# Mutating a minibinder against S-adenosylhomocysteine hydrolase

The target is bacterial S-adenosylhomocysteine hydrolase, possibly a single domain of it.

Target sequence: MTINRRVQTRVKRSKGSVFLRSDFKDIADYDQVGRALRELVREGLLIKIGYGLYARARINRITGNVMADNPSGPDGVVIEAMEKLGVEYQLDDLSRMNLSGDITQIPAKVKIIPKSTRFTRKIAIGTQFVNAV

Starting binder sequence: SLEEFLKRQRRYARAQPSPEVRKLMLEVLDAVEKGDEKKIPEIFDKYSNILGEGRFQHQILYYLN

The predicted pose of the binder on its target:
């Protein structure tokens, strides 16, 4: 089985939707894993959301566009990424209540704020971000 | 189920403060109910400046996919 196919299979079968480049270091070396991940991005099976960070994606049959394979979309992807990186974060009260289903009003923007100023990594998908514009 | 999905999404749509956003979200949900899959991307493309590319668009497209 090729390196690319092994990486793809792991992405397809994972319960989580966010992947670190380091999740694949058992399959191939750094450069080979990087090339495989870039190929999956080109194919619409991943979205690159930051340095060494990827989200599972799929091509939407109605629009033909690439979309996150996560029921909570960009918000869910960034939250999952923060949790996978072991970085504590906070949500504003309206965002927290909306994501938990406690209220029906959707905030204009869910705010995801790292608790530590030492966390400087940039994460972005769609209109959602941490440490980026 | 479709009925439960539409009930939740219509509740969200009616809670939006902008009357224009409410109208367009409800129009999308009516198209979902009717199975008019061509109208859905037409509304999102034409009115993206009003609806934005956000959680509502994602949830609709994710459900239909």
């Amino acid at each position: 089985m090729t390196i690319n196919r092994r990486v793809q299979t792991r992405v397809k079968r994972s319960k989580g939707s966010v992947f670190l480049r380091s999740d694949f270091k058992d399959i191939a070396d750094y450069d080979q894993v990087g090339r495989a991940l870039r190929e999956l991005v080109r194919e619409g099976l991943l979205i690159k959301i930051g340095y060494g960070l990827y989200a599972r994606a799929r091509i939407n049959r109605i629009t033909g566009n690439v979309m996150a394979d996560n029921p909570s979309g960009p918000d869910g992807v960034v939250i999952e990424a923060m949790e996978k990186l072991g970085v504590e974060y906070q949500l504003d009260d309206l965002s927290r209540m909306n994501l938990s289903g406690d209220i029906t009003q959707i905030p204009a923007k869910v705010k995801i704020i790292p608790k530590s100023t030492r966390f400087t990594r940039k994460i972005a998908i769609g209109t959602q971000f941490v440490n980026a514009v | 189920s479709l009925e439960e999905f539409l009930k939740r999404q219509r509740r969200y749509a009616r809670a939006q403060p902008s009357p224009e956003v409410r109208k367009l979200m409800l129009e999308v949900l009516d198209a979902v109910e009717k199975g008019d899959e061509k109208k859905i991307p037409e509304i999102f493309d034409k009115y993206s400046n009003i609806l934005g590319e956000g959680r509502f668009q994602h949830q609709i497209l994710y459900y239909l996919n």

Every structure and every effect on binding described here is predicted by computation, and none has been measured.

## Contacts from three binder helices

Trial 1 makes the mutation E37D in the starting design, which is the template until a variant outranks it. In helix 3, binder E37 forms a salt bridge with target R61 and rests against target I62. The variant ranks worse and is dropped. It cannot be placed reliably on the target, so its contacts are unknown. Aspartate keeps the charge but is one methylene shorter, which may leave it too far from the arginine.

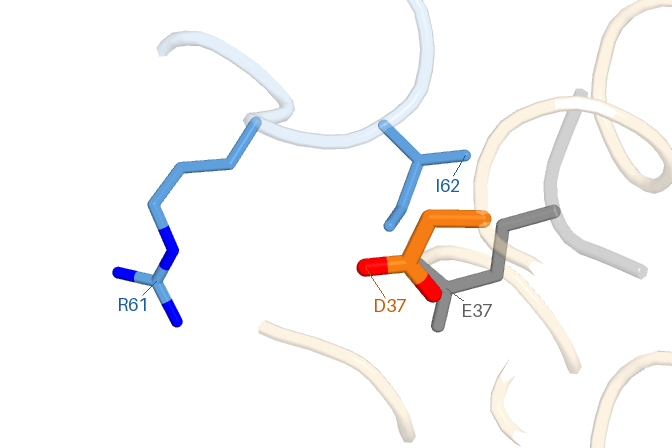
E37D beside target R61 and I62, with the old side chain in gray, the new one in orange and target residues in blue. These views use one predicted model apiece and draw its polar contacts as dashes; only those that persist from model to model count as bonds in the text.

Trial 2 is P17H/H58M. The binder's loop residue P17 only grazes target Q105, while its H58, in helix 4, lies against target M67, A68 and G73 and hydrogen-bonds to the backbone of N70 and G73. The pair ranks far lower than the template, with no dependable placement. Methionine cannot reproduce the hydrogen bonds of histidine's ring, a plausible cause, though losing the proline could also loosen the loop.

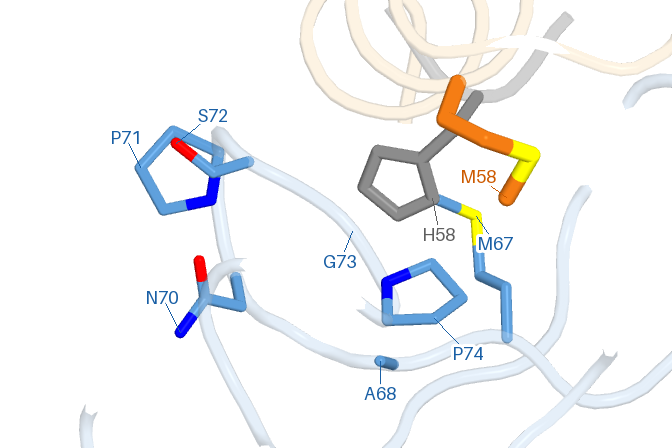
H58M with target M67, A68 and N70 through P74.

Trial 3 combines P41T/N65S. Binder P41, in helix 3, touches target I62, and the C-terminal N65 contacts target R58 and N60 while hydrogen-bonding to the backbone of R61. The ranking hardly moves, and the template stays. T41 only brushes target I62, S65 touches and hydrogen-bonds to target R58, and binder R55 picks up target I106. These gains and losses may simply cancel.

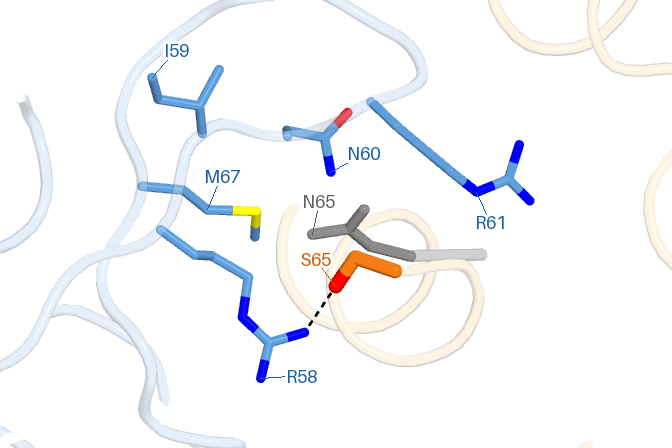
N65S with target R58 through R61 and M67.

Trial 4 introduces Y12F/E27K. Binder Y12, in helix 1, sits against target T104 and I106, whereas E27, in helix 2, has no lasting contact. This variant ranks about level with the template and is not kept. F12 retains the tyrosine's partners and adds target Q105, and K27 still makes no steady contact. The tyrosine hydroxyl appears dispensable here.

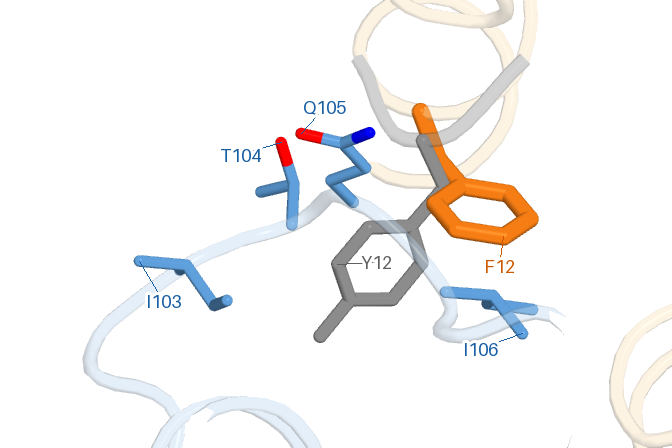
Y12F with target I103, T104, Q105 and I106.

## Along helix 4

Trial 5 makes H58W alone, replacing the binder histidine that hydrogen-bonds to the backbone of target N70 and G73. It ranks worse, and its position on the target is uncertain. Tryptophan has a ring NH, but it is much larger and lacks histidine's second nitrogen, so it probably fits this target loop less well.

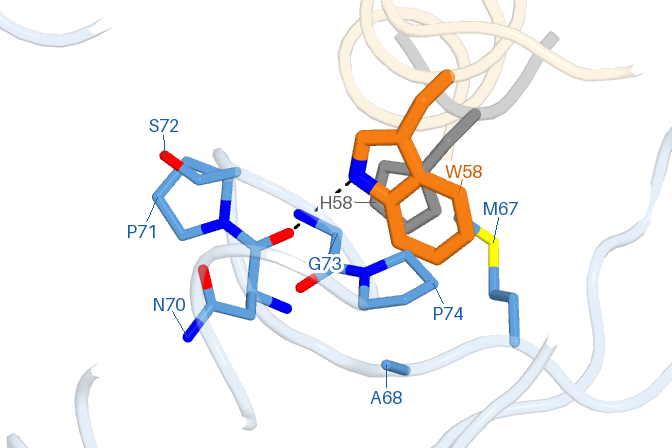
H58W with target M67, A68 and N70 through P74.

In trial 6, R55Q/H58L changes binder R55, which hydrogen-bonds to target N98, together with the histidine beside target N70 and G73. The result ranks far worse and yields no trustworthy complex. Leucine's side chain offers nothing to the loop's polar backbone groups, which may explain the drop, but the share due to R55Q is unknown.

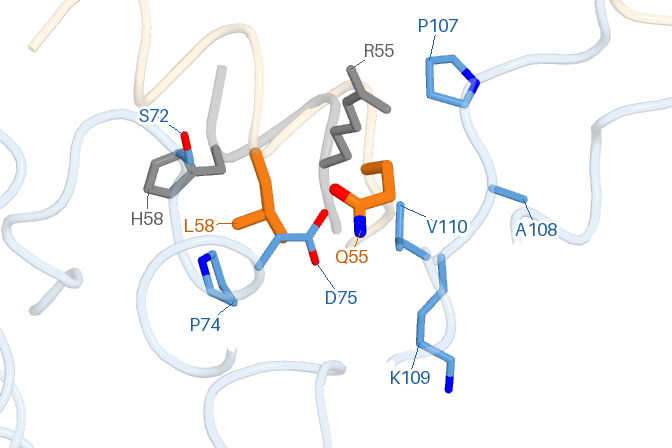
R55Q/H58L with target S72, P74, D75 and P107 through V110.

Trial 7, H58L/L64D, alters the same loop-contacting histidine and binder L64, whose side chain touches target I62 and whose backbone hydrogen-bonds to target R61. It ranks far lower, and no reliable contacts can be read. Beyond the loss of histidine, aspartate would put a charge beside a nonpolar isoleucine, so either mutation could be costly.

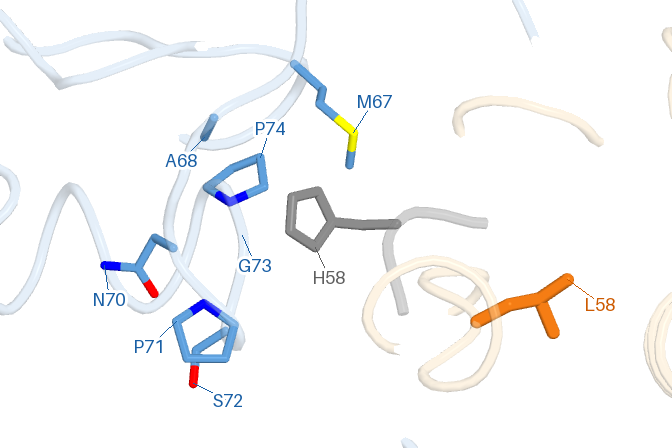
H58L, with the variant laid onto the earlier design's pose, beside target M67, A68 and N70 through P74.

Trial 8 is R55L/L61G. Binder R55 hydrogen-bonds to target N98, and binder L61 leans on target T63 and M67, with a backbone hydrogen bond to N60. The variant ranks far worse, its placement unresolved. Glycine removes the nonpolar side chain and tends to destabilize helices, although this trial alone cannot separate that from the loss of arginine.

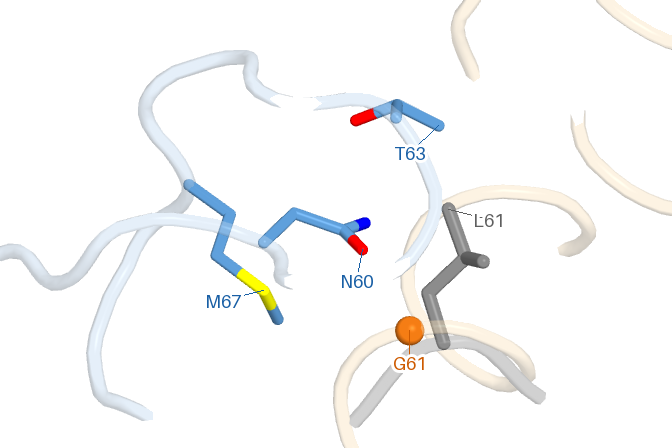
L61G with target N60, T63 and M67.

Trial 9 takes R55L by itself, again replacing the binder's link to target N98. It ranks about the same as the template, which is retained. L55 now touches target S72. Binder L61 trades its backbone hydrogen bond to target N60 for packing, N65 hydrogen-bonds to target R58 and N60 but no longer packs against the former, and binder H58 loses target M67. Since R55L is tolerated, the drop in trial 8 probably comes from L61G, alone or through the combination.

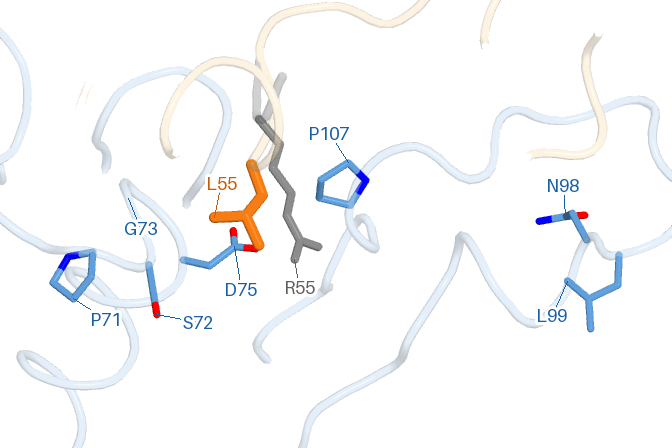
R55L with target residues including S72, N98, L99 and P107.

## Around target R61 and the N70 loop

Trial 10 pairs E37R/H58Y, changing the binder's salt-bridge partner for target R61 and its hydrogen-bond partner for target N70 and G73. The pair ranks lower, without a well-defined complex. Arginine could repel target R61, and tyrosine holds its polar group farther out than histidine does. Either might account for the result.

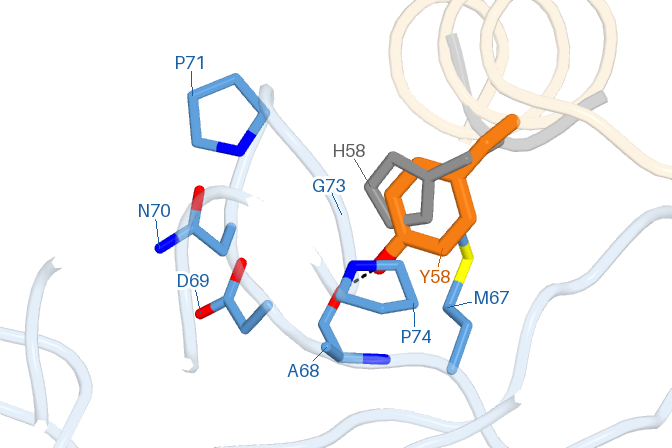
H58Y with target M67 through P71, G73 and P74.

Trial 11 makes H58L/N65Q. In the template, binder H58 meets the target's N70 loop, and binder N65 meets target R58, N60 and R61. This combination ranks far worse, and where it would sit is unclear. H58L has now fared badly with three different companions, which points to it as the common cause, although none of these trials isolates it.

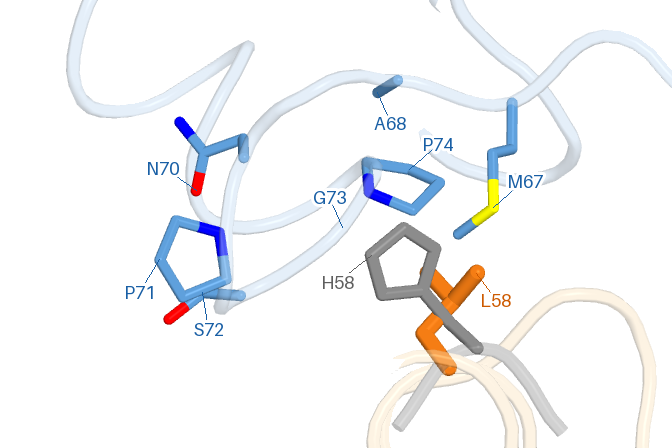
H58L with target M67, A68 and N70 through P74.

Trial 12, E37K/L64F, changes two binder residues that both touch target I62 and engage target R61, E37 by a salt bridge and L64 through its backbone. It ranks worse and gives no reliable geometry. Phenylalanine may crowd the isoleucine, but a disrupted salt bridge would also explain why aspartate, arginine and lysine at binder position 37 all accompany a lower ranking.

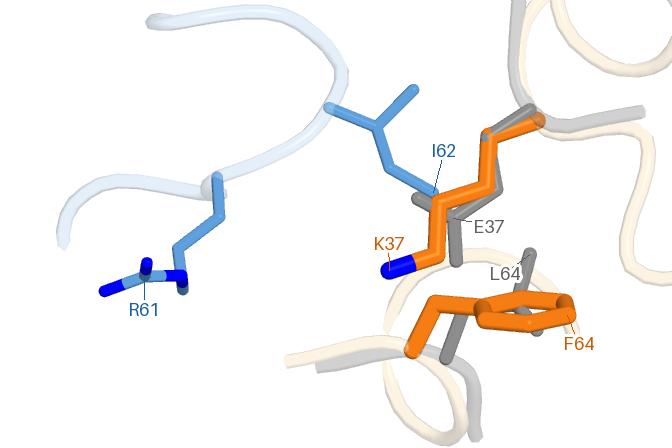
E37K/L64F with target R61 and I62.

## The tyrosines of helices 4 and 1

Trial 13 is Y62K. Binder Y62, in helix 4, spreads across target R58, M67, D69, N70 and P71. This single mutation ranks far lower, leaving the binder's placement in doubt. A thin, flexible lysine probably cannot cover the surface that a flat ring does, and it would bring a positive charge close to target R58.

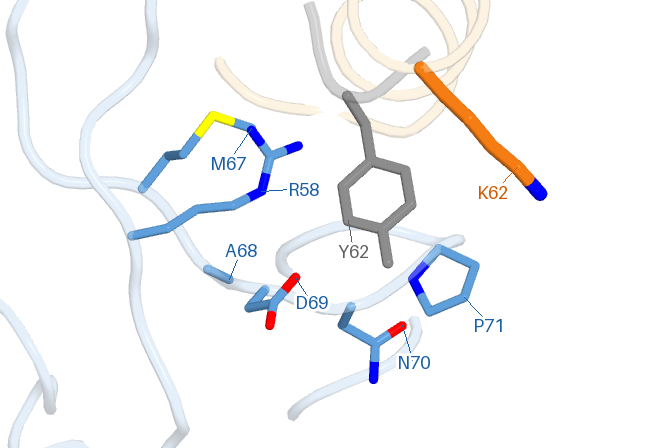
Y62K with target R58 and M67 through P71.

Trial 14 makes E53T/Y62K, changing that same broadly contacting tyrosine along with binder E53, a helix 4 residue that only skims target T127. The variant ranks far worse than the template, again with no dependable structure for the complex. Y62K is enough to produce such a fall, and E53T brings no evident rescue.

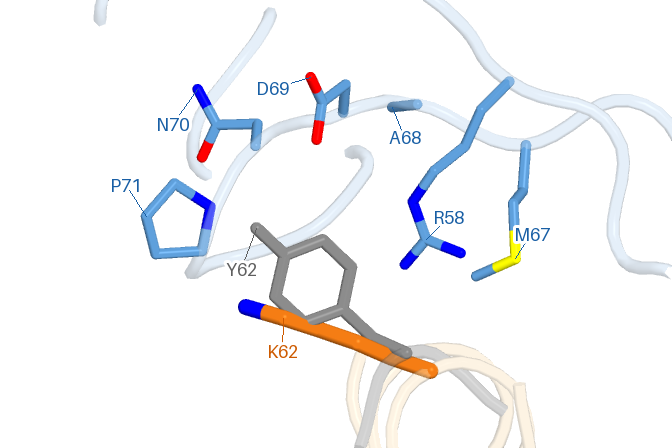
Y62K in trial 14, with target R58 and M67 through P71.

Trial 15, Y12M, replaces the binder ring that lies against target T104 and I106. The ranking is essentially unchanged, so the template keeps its tyrosine. M12 reaches the same target residues. Together with trial 4, this suggests that a sizeable nonpolar side chain suffices here, whether or not it is aromatic.

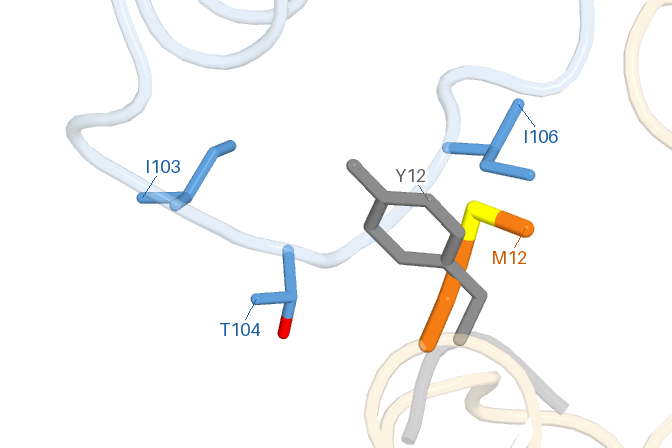
Y12M with target I103, T104 and I106.

## The target-facing sides of helices 3 and 4

Trial 16 introduces P41K/R55K. Binder P41 touches target I62, and binder R55 hydrogen-bonds to target N98. The variant ranks better and becomes the template. K41 lies along both target I62 and T63, while K55 rests against target N98 and hydrogen-bonds to its side chain and backbone. Elsewhere, binder Y12 shifts from target T104 to I103, and L61 gains packing against target N60. Lysine's methylenes can pack while its amine donates hydrogen bonds, which may suit both sites, but neither mutation can be credited separately.

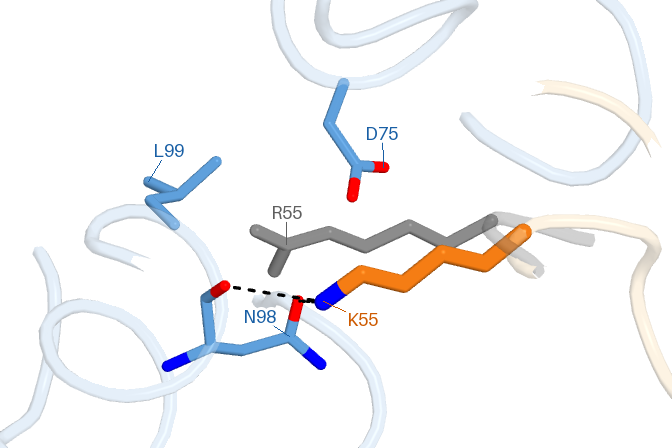
R55K with target D75, N98 and L99.

Trial 17 adds L51E/G54E to this template. Neither binder L51, in a loop, nor G54, in helix 4, has a persistent target contact. The pair ranks higher, and both mutations are carried forward. E54 reaches target P74, G126 and T127, hydrogen-bonding to the threonine's side chain and backbone, while E51 makes no steady contact. The new hydrogen bonds are a plausible reason, and replacing glycine may also steady the helix. An indirect contribution from L51E cannot be excluded.

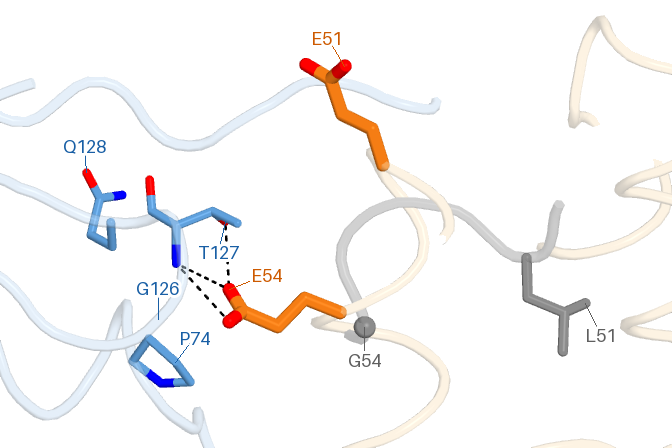
L51E/G54E with target P74, G126, T127 and Q128.

Trial 18 makes L61Y. In the current template, binder L61 contacts target N60, I62, T63 and M67. The mutation ranks better and is kept. Y61 has the same partners, while binder N65 gains a backbone hydrogen bond to target R58, plus packing and a hydrogen bond with target N60. Binder E54 loses target G126, and binder H58 and Y62 lose target M67. The larger ring may cover its patch more fully, but these mixed changes do not clearly explain the gain.

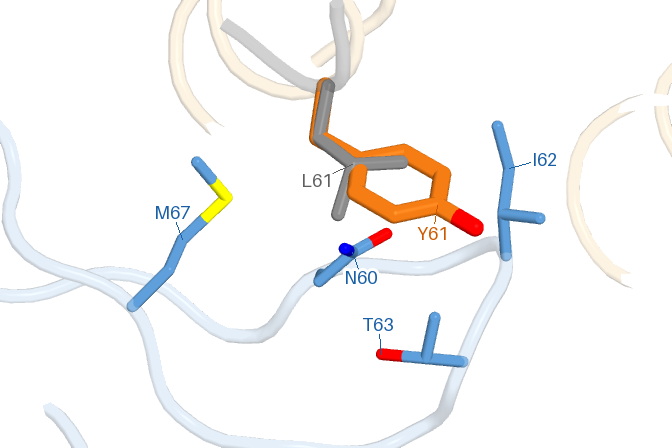
L61Y with target N60, I62, T63 and M67.

## The whole interface

The best design overall comes from trial 18. It carries P41K/L51E/G54E/R55K/L61Y, ranks far better than the starting design, and has a confidently predicted interface.

Final binder sequence: SLEEFLKRQRRYARAQPSPEVRKLMLEVLDAVEKGDEKKIKEIFDKYSNIEGEEKFQHQIYYYLN

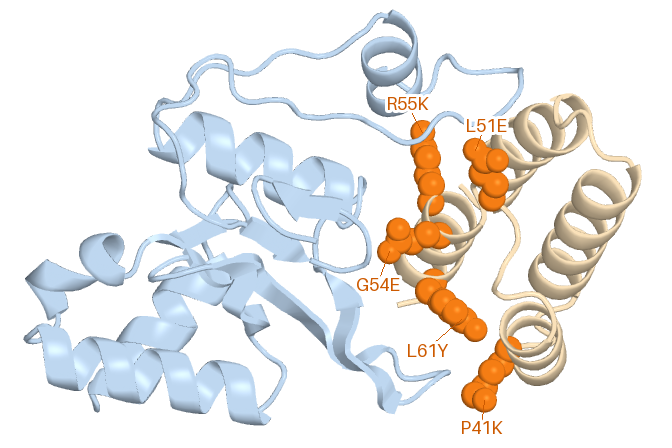
The final complex, with the target in pale blue, the binder in pale orange and side chains that differ from the start as orange spheres.

The predictions favor a binder whose helix 4 lies along the target segment from R58 to G73. At binder position 58 they favor histidine, probably because its compact polar ring can hydrogen-bond to the backbone of target N70 and G73. Every variant that replaces it ranks lower, those with aromatic rings less severely than those with leucine or methionine, though only tryptophan is tried alone. At binder position 62, tyrosine is strongly preferred to lysine, and at position 61 it is preferred to leucine.

Around this core, the predictions favor glutamate at binder position 37, with the length and charge to pair with target R61, and leucine at 64, beside target I62, although the latter is only ever replaced in double mutants. They also favor lysines at binder positions 41 and 55, facing target I62 and T63 and target N98 respectively, and glutamates at 51 and 54, with E54 hydrogen-bonding to target T127. Each of these pairs is supported only as a pair. Binder position 12 is more permissive, accepting phenylalanine or methionine, and position 55 tolerates leucine.

For predicted binding, the changes to avoid in the binder are replacing H58, exchanging the ring of Y62 for lysine, shortening E37 and, on less direct evidence, reversing the charge at position 37 or cutting position 61 down to glycine.